Student: The target is a DUF3060 domain-containing protein from Mycolicibacterium, and its site is a face of strands bordered by loops. The binder is a nanobody.

Target: MAAAGVIALPLALTVGMPGAAAKNGDTHVTGQGIEQTLDCNNSTLFVNGTDIHVNALGTCWAVTVQGSSNVVVADNVINDITVYGYDQTVFYKNGDPLLVDRGRELQMTNQIARVPA

Starting nanobody: EVQLQASGGGLVQAGGSLRLSCAASRSYSRILLNGWYRQAPGKQRELVASITSNDETLYPDSVKGRFAISRDNAENTVYLQMNSLKPEDTAVYYCNTKIAGRGNFWGQGTQVTVSS

How do they meet?

Tutor: The structures and binding effects here, however plausible, are computed rather than measured. The binder's Leu33, Leu47, Ser50 and Leu58 gather around target Phe91, with Leu33 also reaching target Val71 and Leu58 target Val73. Around this hydrophobic patch, binder Ser53, Glu56, Lys98 and Gly101 make polar contacts with target Glu35, Lys93, Asp87 and Asp51, respectively. This is our first parent, meaning the best design so far.

Student: What's the predicted effect of S50I with N104R on binding?

Tutor: Negative. In CDR2, Ile50 rests against target Phe91 as serine did. In CDR3, Arg104 trades contact with target Asp87 for a hydrogen bond to target Gln111. Binder Leu32 and Leu47 also lose touch with target Asp51 and Ala113. Either substitution could be responsible.

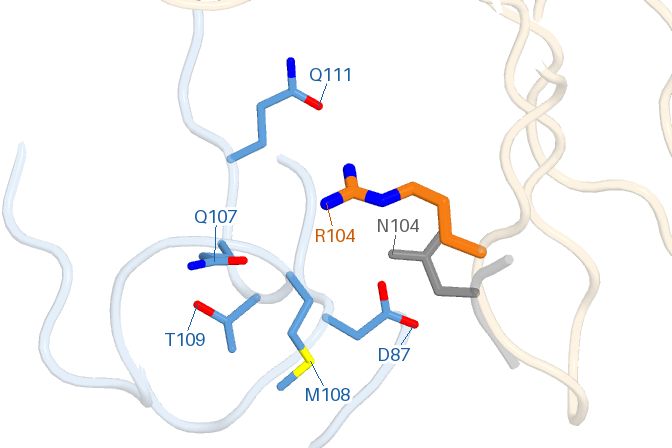
N104R, with the old side chain gray, the new one orange and target residues, including Asp87 and Gln111, blue. These views use one predicted model apiece and draw its polar contacts as dashes; some don't hold up in repeat predictions, and the text doesn't count them.

Student: What does Y59I do to the modelled strength of the complex?

Tutor: Weakens it greatly. Tyr59 in CDR2 only grazes target Arg114, Val115 and Pro116, yet the mutant has no reliable placement. Such light contacts don't explain the loss.

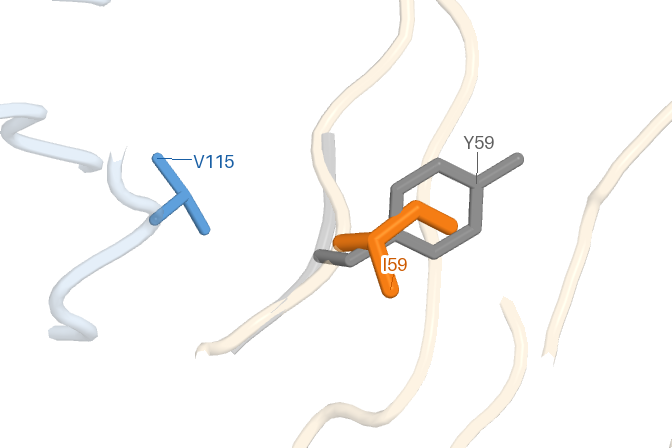
Y59I laid onto the parent's pose, beside target Val115.

Student: Is Y59N a predicted upgrade over the parent?

Tutor: No, a steep downgrade, again without a trustworthy pose. Neither a branched nor a small polar side chain replaces the tyrosine, so its ring may support the binder's own structure.

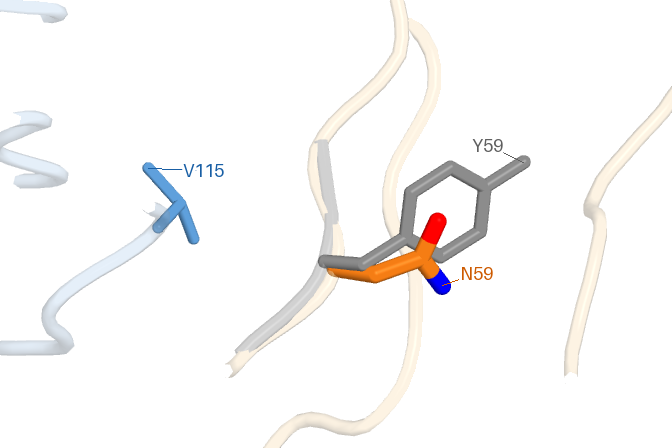
Y59N laid onto the parent's pose, beside target Val115.

Student: Would G101K be expected to tighten or loosen the grip?

Tutor: Tighten it, and this mutant becomes the parent. Lys101 in CDR3 keeps glycine's backbone hydrogen bond to target Asp51. No new contact explains the gain, though lysine might stiffen the loop or complement the nearby negative charge.

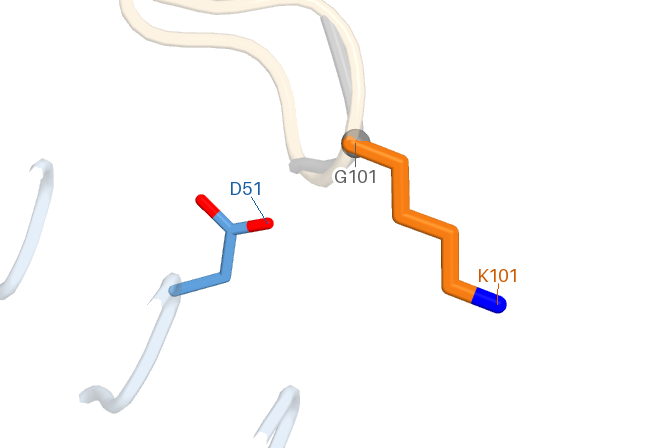
G101K beside target Asp51.

Student: How's predicted binding affected by R30H with S53P?

Tutor: Very negatively. Arg30 in CDR1 brushed target Gly33, and Ser53 in CDR2 hydrogen-bonded to target Glu35. The mutant cannot be placed with confidence. Proline removes the hydroxyl and constrains the backbone, but its share of the loss is unknown.

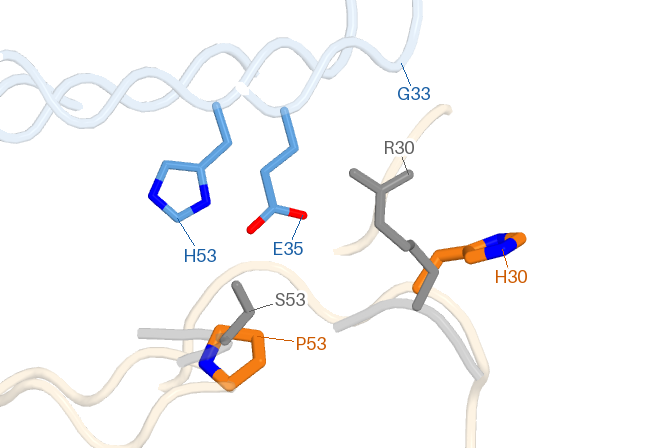
S53P and R30H overlaid on the parent's pose, with target Gly33, Glu35 and His53.

Student: Is S50Y tolerated without loss of predicted affinity?

Tutor: No, much is lost. Binder Ser50 sat against target Phe91, and with tyrosine no dependable pose emerges. There is probably too little room for another ring.

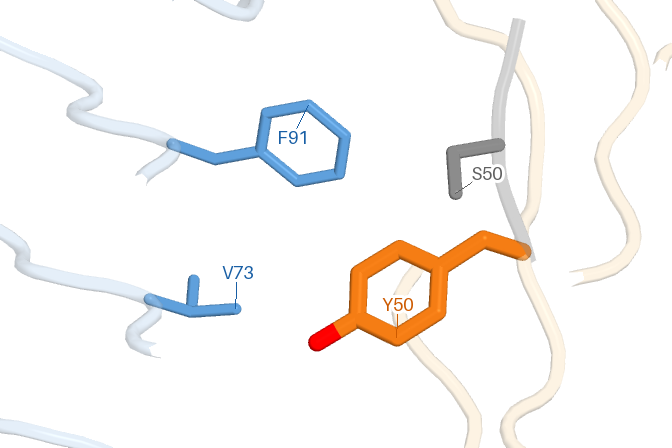
S50Y with target Val73 and Phe91.

Student: What's the computed effect of L32V on binding?

Tutor: Strongly negative. Leu32 in CDR1 lay against target Asp51, whereas the mutant's placement is uncertain. Valine is shorter and branches nearer the backbone, which may cost reach or distort the loop.

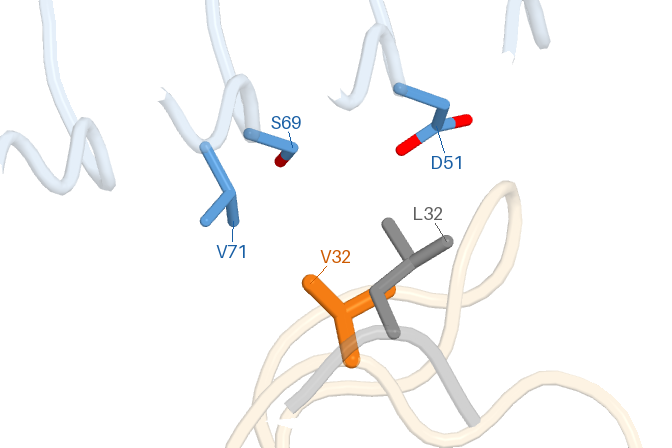
L32V with target Asp51, Ser69 and Val71.

Student: What does N104Y do to the complex's predicted strength?

Tutor: Weakens it sharply. In this parent, Asn104 touches and hydrogen-bonds to target Asp87. Tyrosine leaves no convincing pose, perhaps because it is too bulky for that polar contact.

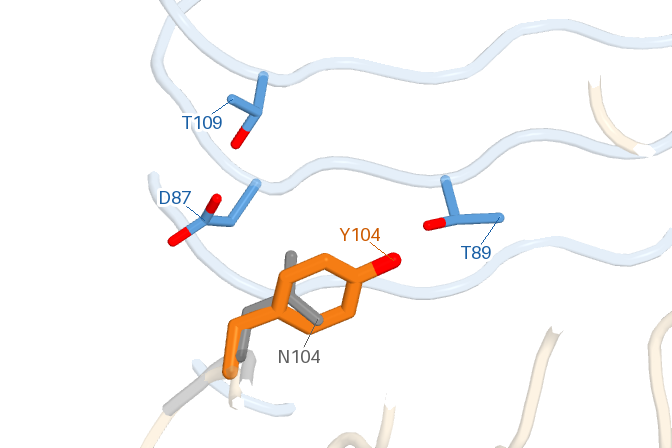
N104Y overlaid on the parent's pose, with target Asp87, Thr89 and Thr109.

Student: Is T52V an upgrade for modelled binding?

Tutor: Yes, and it joins G101K in the parent. Thr52 in CDR2 only skimmed target His53 and Val73, while valine settles against that histidine. Replacing a hydroxyl with a methyl plausibly improves packing without adding bulk. Binder Arg30 also gains a hydrogen bond to the target's Gly33 backbone, and binder Ser53 gains one to target His53.

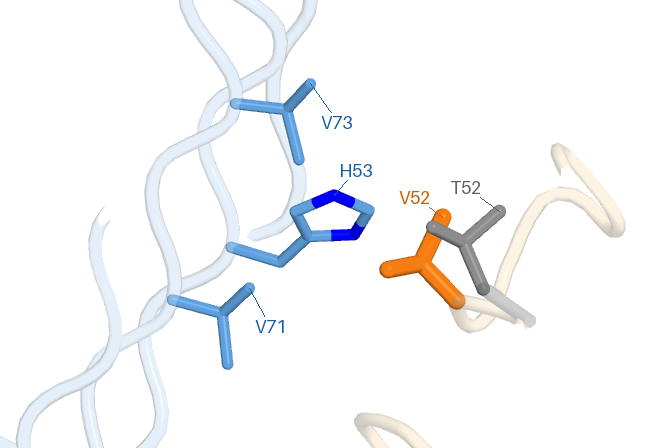
T52V with target His53, Val71 and Val73.

Student: Would L32P with S53G tighten or loosen the predicted grip?

Tutor: Loosen it greatly, leaving no reliable pose. Binder Leu32 touched target Asp51, and binder Ser53 bonded to target Glu35 and His53. Glycine cannot make those side-chain bonds and proline may bend CDR1, but the effects can't be separated.

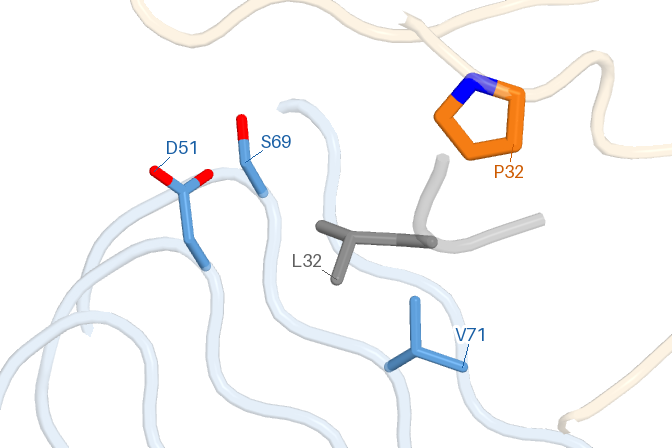
L32P laid onto the parent's pose, with target Asp51, Ser69 and Val71.

Student: How's computed binding affected by S50L?

Tutor: Very negatively. Serine's fit against target Phe91 gives way to an uncertain pose. As with tyrosine, this suggests that small size matters more here than hydrophobicity.

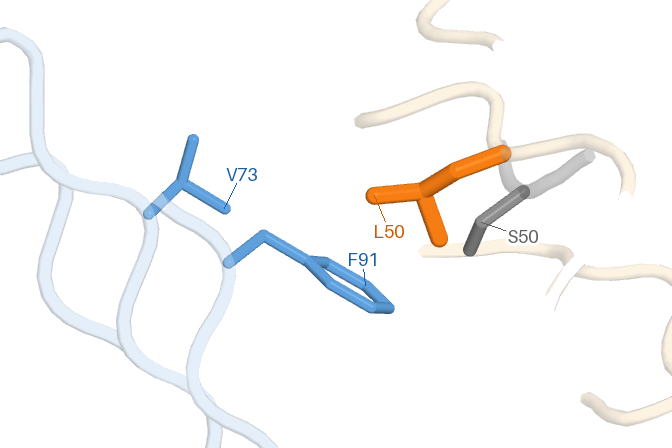
S50L with target Val73 and Phe91.

Student: Is S53H with N104K tolerated?

Tutor: No, predicted affinity falls a long way. Binder Ser53 bonded to target Glu35 and His53, and binder Asn104 leaned on target Asp87. Either larger replacement might disturb that fit, but there is no credible pose to show how.

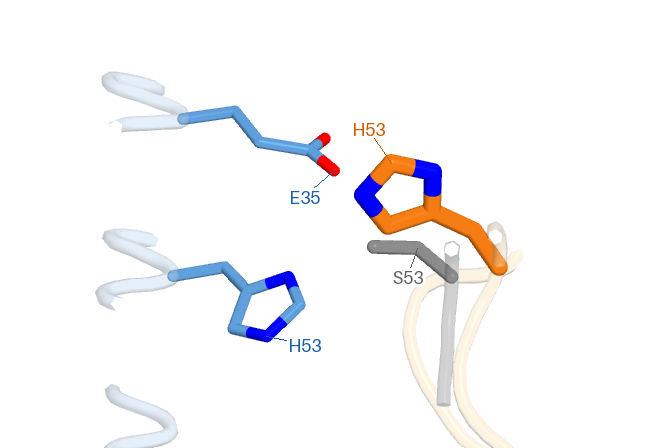
S53H overlaid on the parent's pose, with target Glu35 and His53.

Student: What's the expected effect of S50F with K98T on binding?

Tutor: Strongly negative, with no settled placement. Phenylalanine may crowd target Phe91 where serine fitted. Threonine in CDR3 lacks the reach of Lys98, which lay along target Ser69 and Val71 and bonded to the target's Asp87 backbone. Both could contribute.

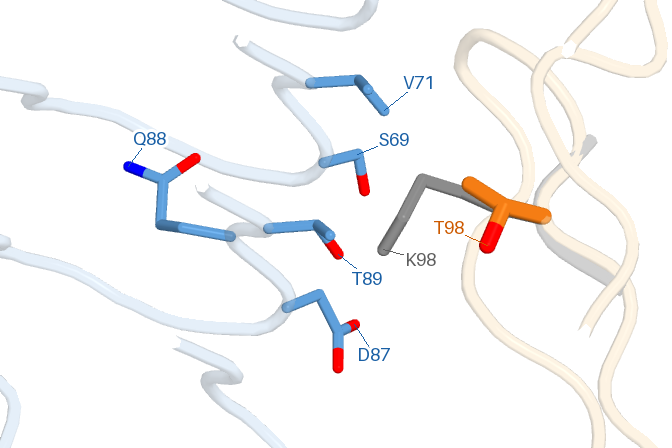
K98T laid onto the parent's pose, with target Ser69, Val71, Asp87 and Thr89.

Student: What do L32Y and E56H together do to the modelled complex?

Tutor: Weaken it severely, and its arrangement becomes uncertain. They replace the leucine against target Asp51 and the CDR2 glutamate that formed a salt bridge with target Lys93. Losing that charge pair is a plausible cause, though it isn't isolated.

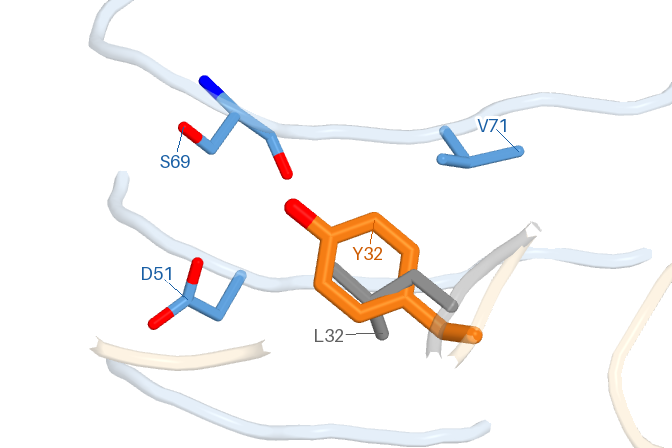
L32Y overlaid on the parent's pose, with target Asp51, Ser69 and Val71.

Student: Is T57K with N104S an upgrade for predicted binding?

Tutor: Yes, and both pass into the parent. Position 57 in CDR2 has no lasting target contact before or after. Where Asn104 rested on target Asp87, Ser104 hydrogen-bonds to it through both backbone and side chain. Binder Lys98 gains a salt bridge to that aspartate and a hydrogen bond to target Thr89, and binder Asn54 now meets target His53. The smaller serine may let CDR3 sit closer, although Lys57 could also contribute.

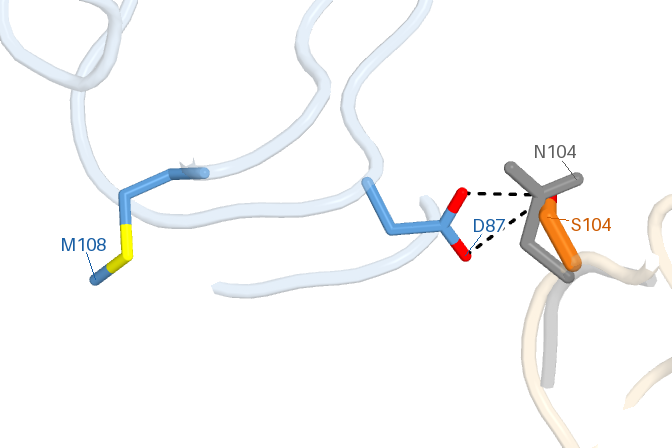
N104S with target Asp87 and Met108.

Student: Would L33T with Y59W tighten or loosen the modelled grip?

Tutor: Loosen it. Leu33 in CDR1 covered target Val71 and Thr89, while threonine reaches only the valine. Binder Trp59 grazes the same residues as tyrosine did. Reduced packing may explain the loss, but tryptophan can't be cleared.

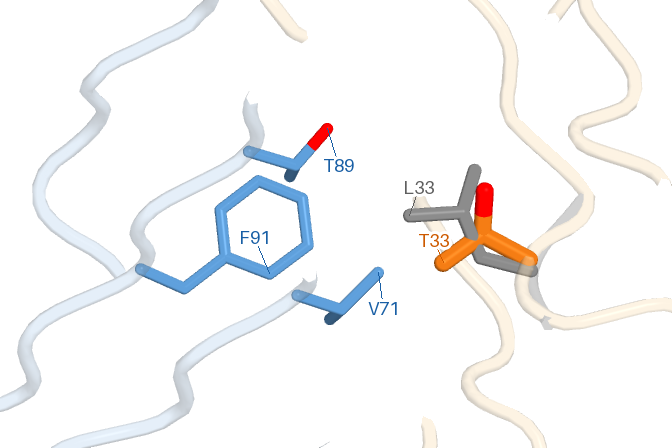
L33T with target Val71, Thr89 and Phe91.

Student: How's predicted binding affected by Y59F?

Tutor: It isn't, really, so the parent stays. Phenylalanine brushes target Arg114, Val115 and Pro116 just as tyrosine did. Given the isoleucine and asparagine mutants, the ring seems to matter and the hydroxyl seems dispensable.

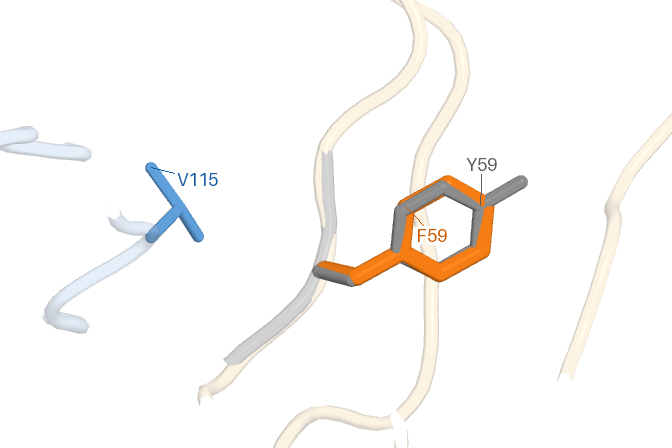
Y59F beside target Val115.

Student: Is L32F with S53F tolerated without loss of affinity?

Tutor: Yes, with predicted affinity about unchanged, so the parent is kept. Binder residue 32 shifts from target Asp51 to His53 and Val71. Binder Phe53 gives up serine's hydrogen bonds and spreads over target Glu35, His53, Val54, Asn55, Val71 and Val73. Binder Val52 gains contact with target Val73, but binder Arg30 loses its links to target Gly33, Glu35 and Asp51. New packing appears to offset lost polar contacts.

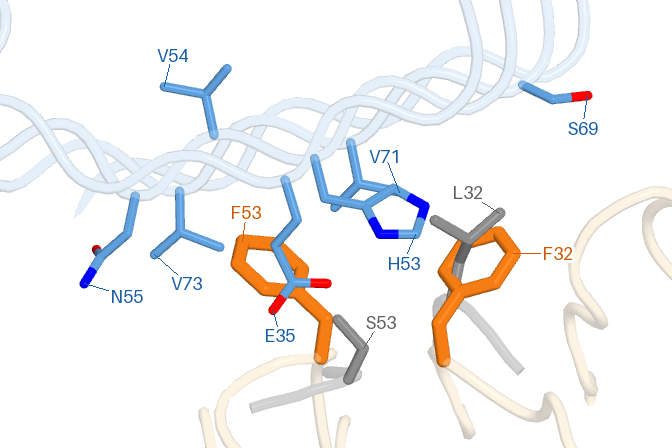
S53F and L32F with target residues including Glu35, His53, Val71 and Val73.

Student: What's the predicted effect of Y59N with G103R on binding?

Tutor: Strongly negative. Binder residue 59 loses its faint contact with target Arg114, while Arg103 in CDR3, like glycine, only skims target Ser69 and Asp87. Binder Asn54 leaves target His53, and binder Lys98 loses its bond to target Thr89. Y59N alone hurt an earlier parent, so it may suffice here.

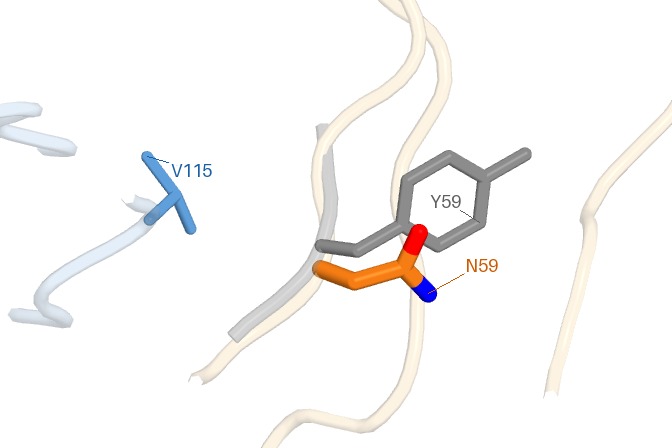
Y59N beside target Val115.

Student: Which design comes out best overall?

Tutor: The one carrying T52V, T57K, G101K and N104S. It is predicted to bind far better than the start, with a confidently modelled interface.

Final nanobody: EVQLQASGGGLVQAGGSLRLSCAASRSYSRILLNGWYRQAPGKQRELVASIVSNDEKLYPDSVKGRFAISRDNAENTVYLQMNSLKPEDTAVYYCNTKIAKRGSFWGQGTQVTVSS

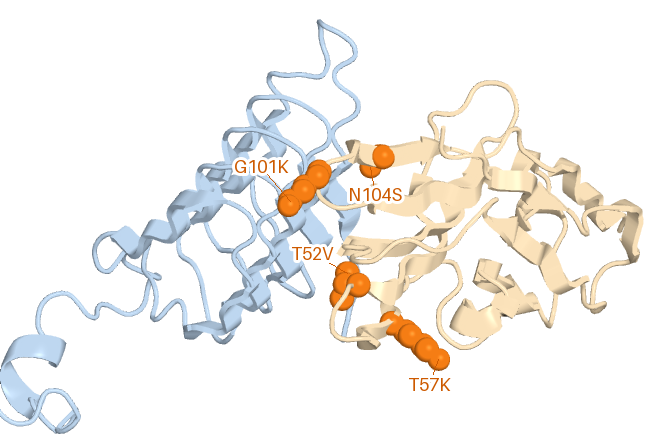
The whole final complex, with the target pale blue, the binder pale orange and the side chains that differ from the start as orange spheres.

Student: So what does this target want from a binder?

Tutor: The predictions favor a hydrophobic center, with binder Leu33, Leu47, Val52 and Leu58 covering target His53, Val71, Val73 and Phe91, and a small serine at binder position 50.

Around it they favor polar partners. Binder Lys98 and Ser104 hold target Asp87, though the serine's benefit appears only alongside Lys57. Binder Arg30 and Ser53 meet target Glu35, binder Glu56 pairs with target Lys93, and the backbone of binder Lys101 bonds to target Asp51.

On the binder, they also favor tyrosine or phenylalanine at 59 and leucine at 32, although phenylalanines at 32 and 53 together do about as well. They argue against bulk at 50, valine at 32, tyrosine at 104 and removing the ring at 59. Less certainly, since these come only in pairs, they disfavor proline at 32 or 53, long basic side chains at 104, and shortening Leu33 or Lys98.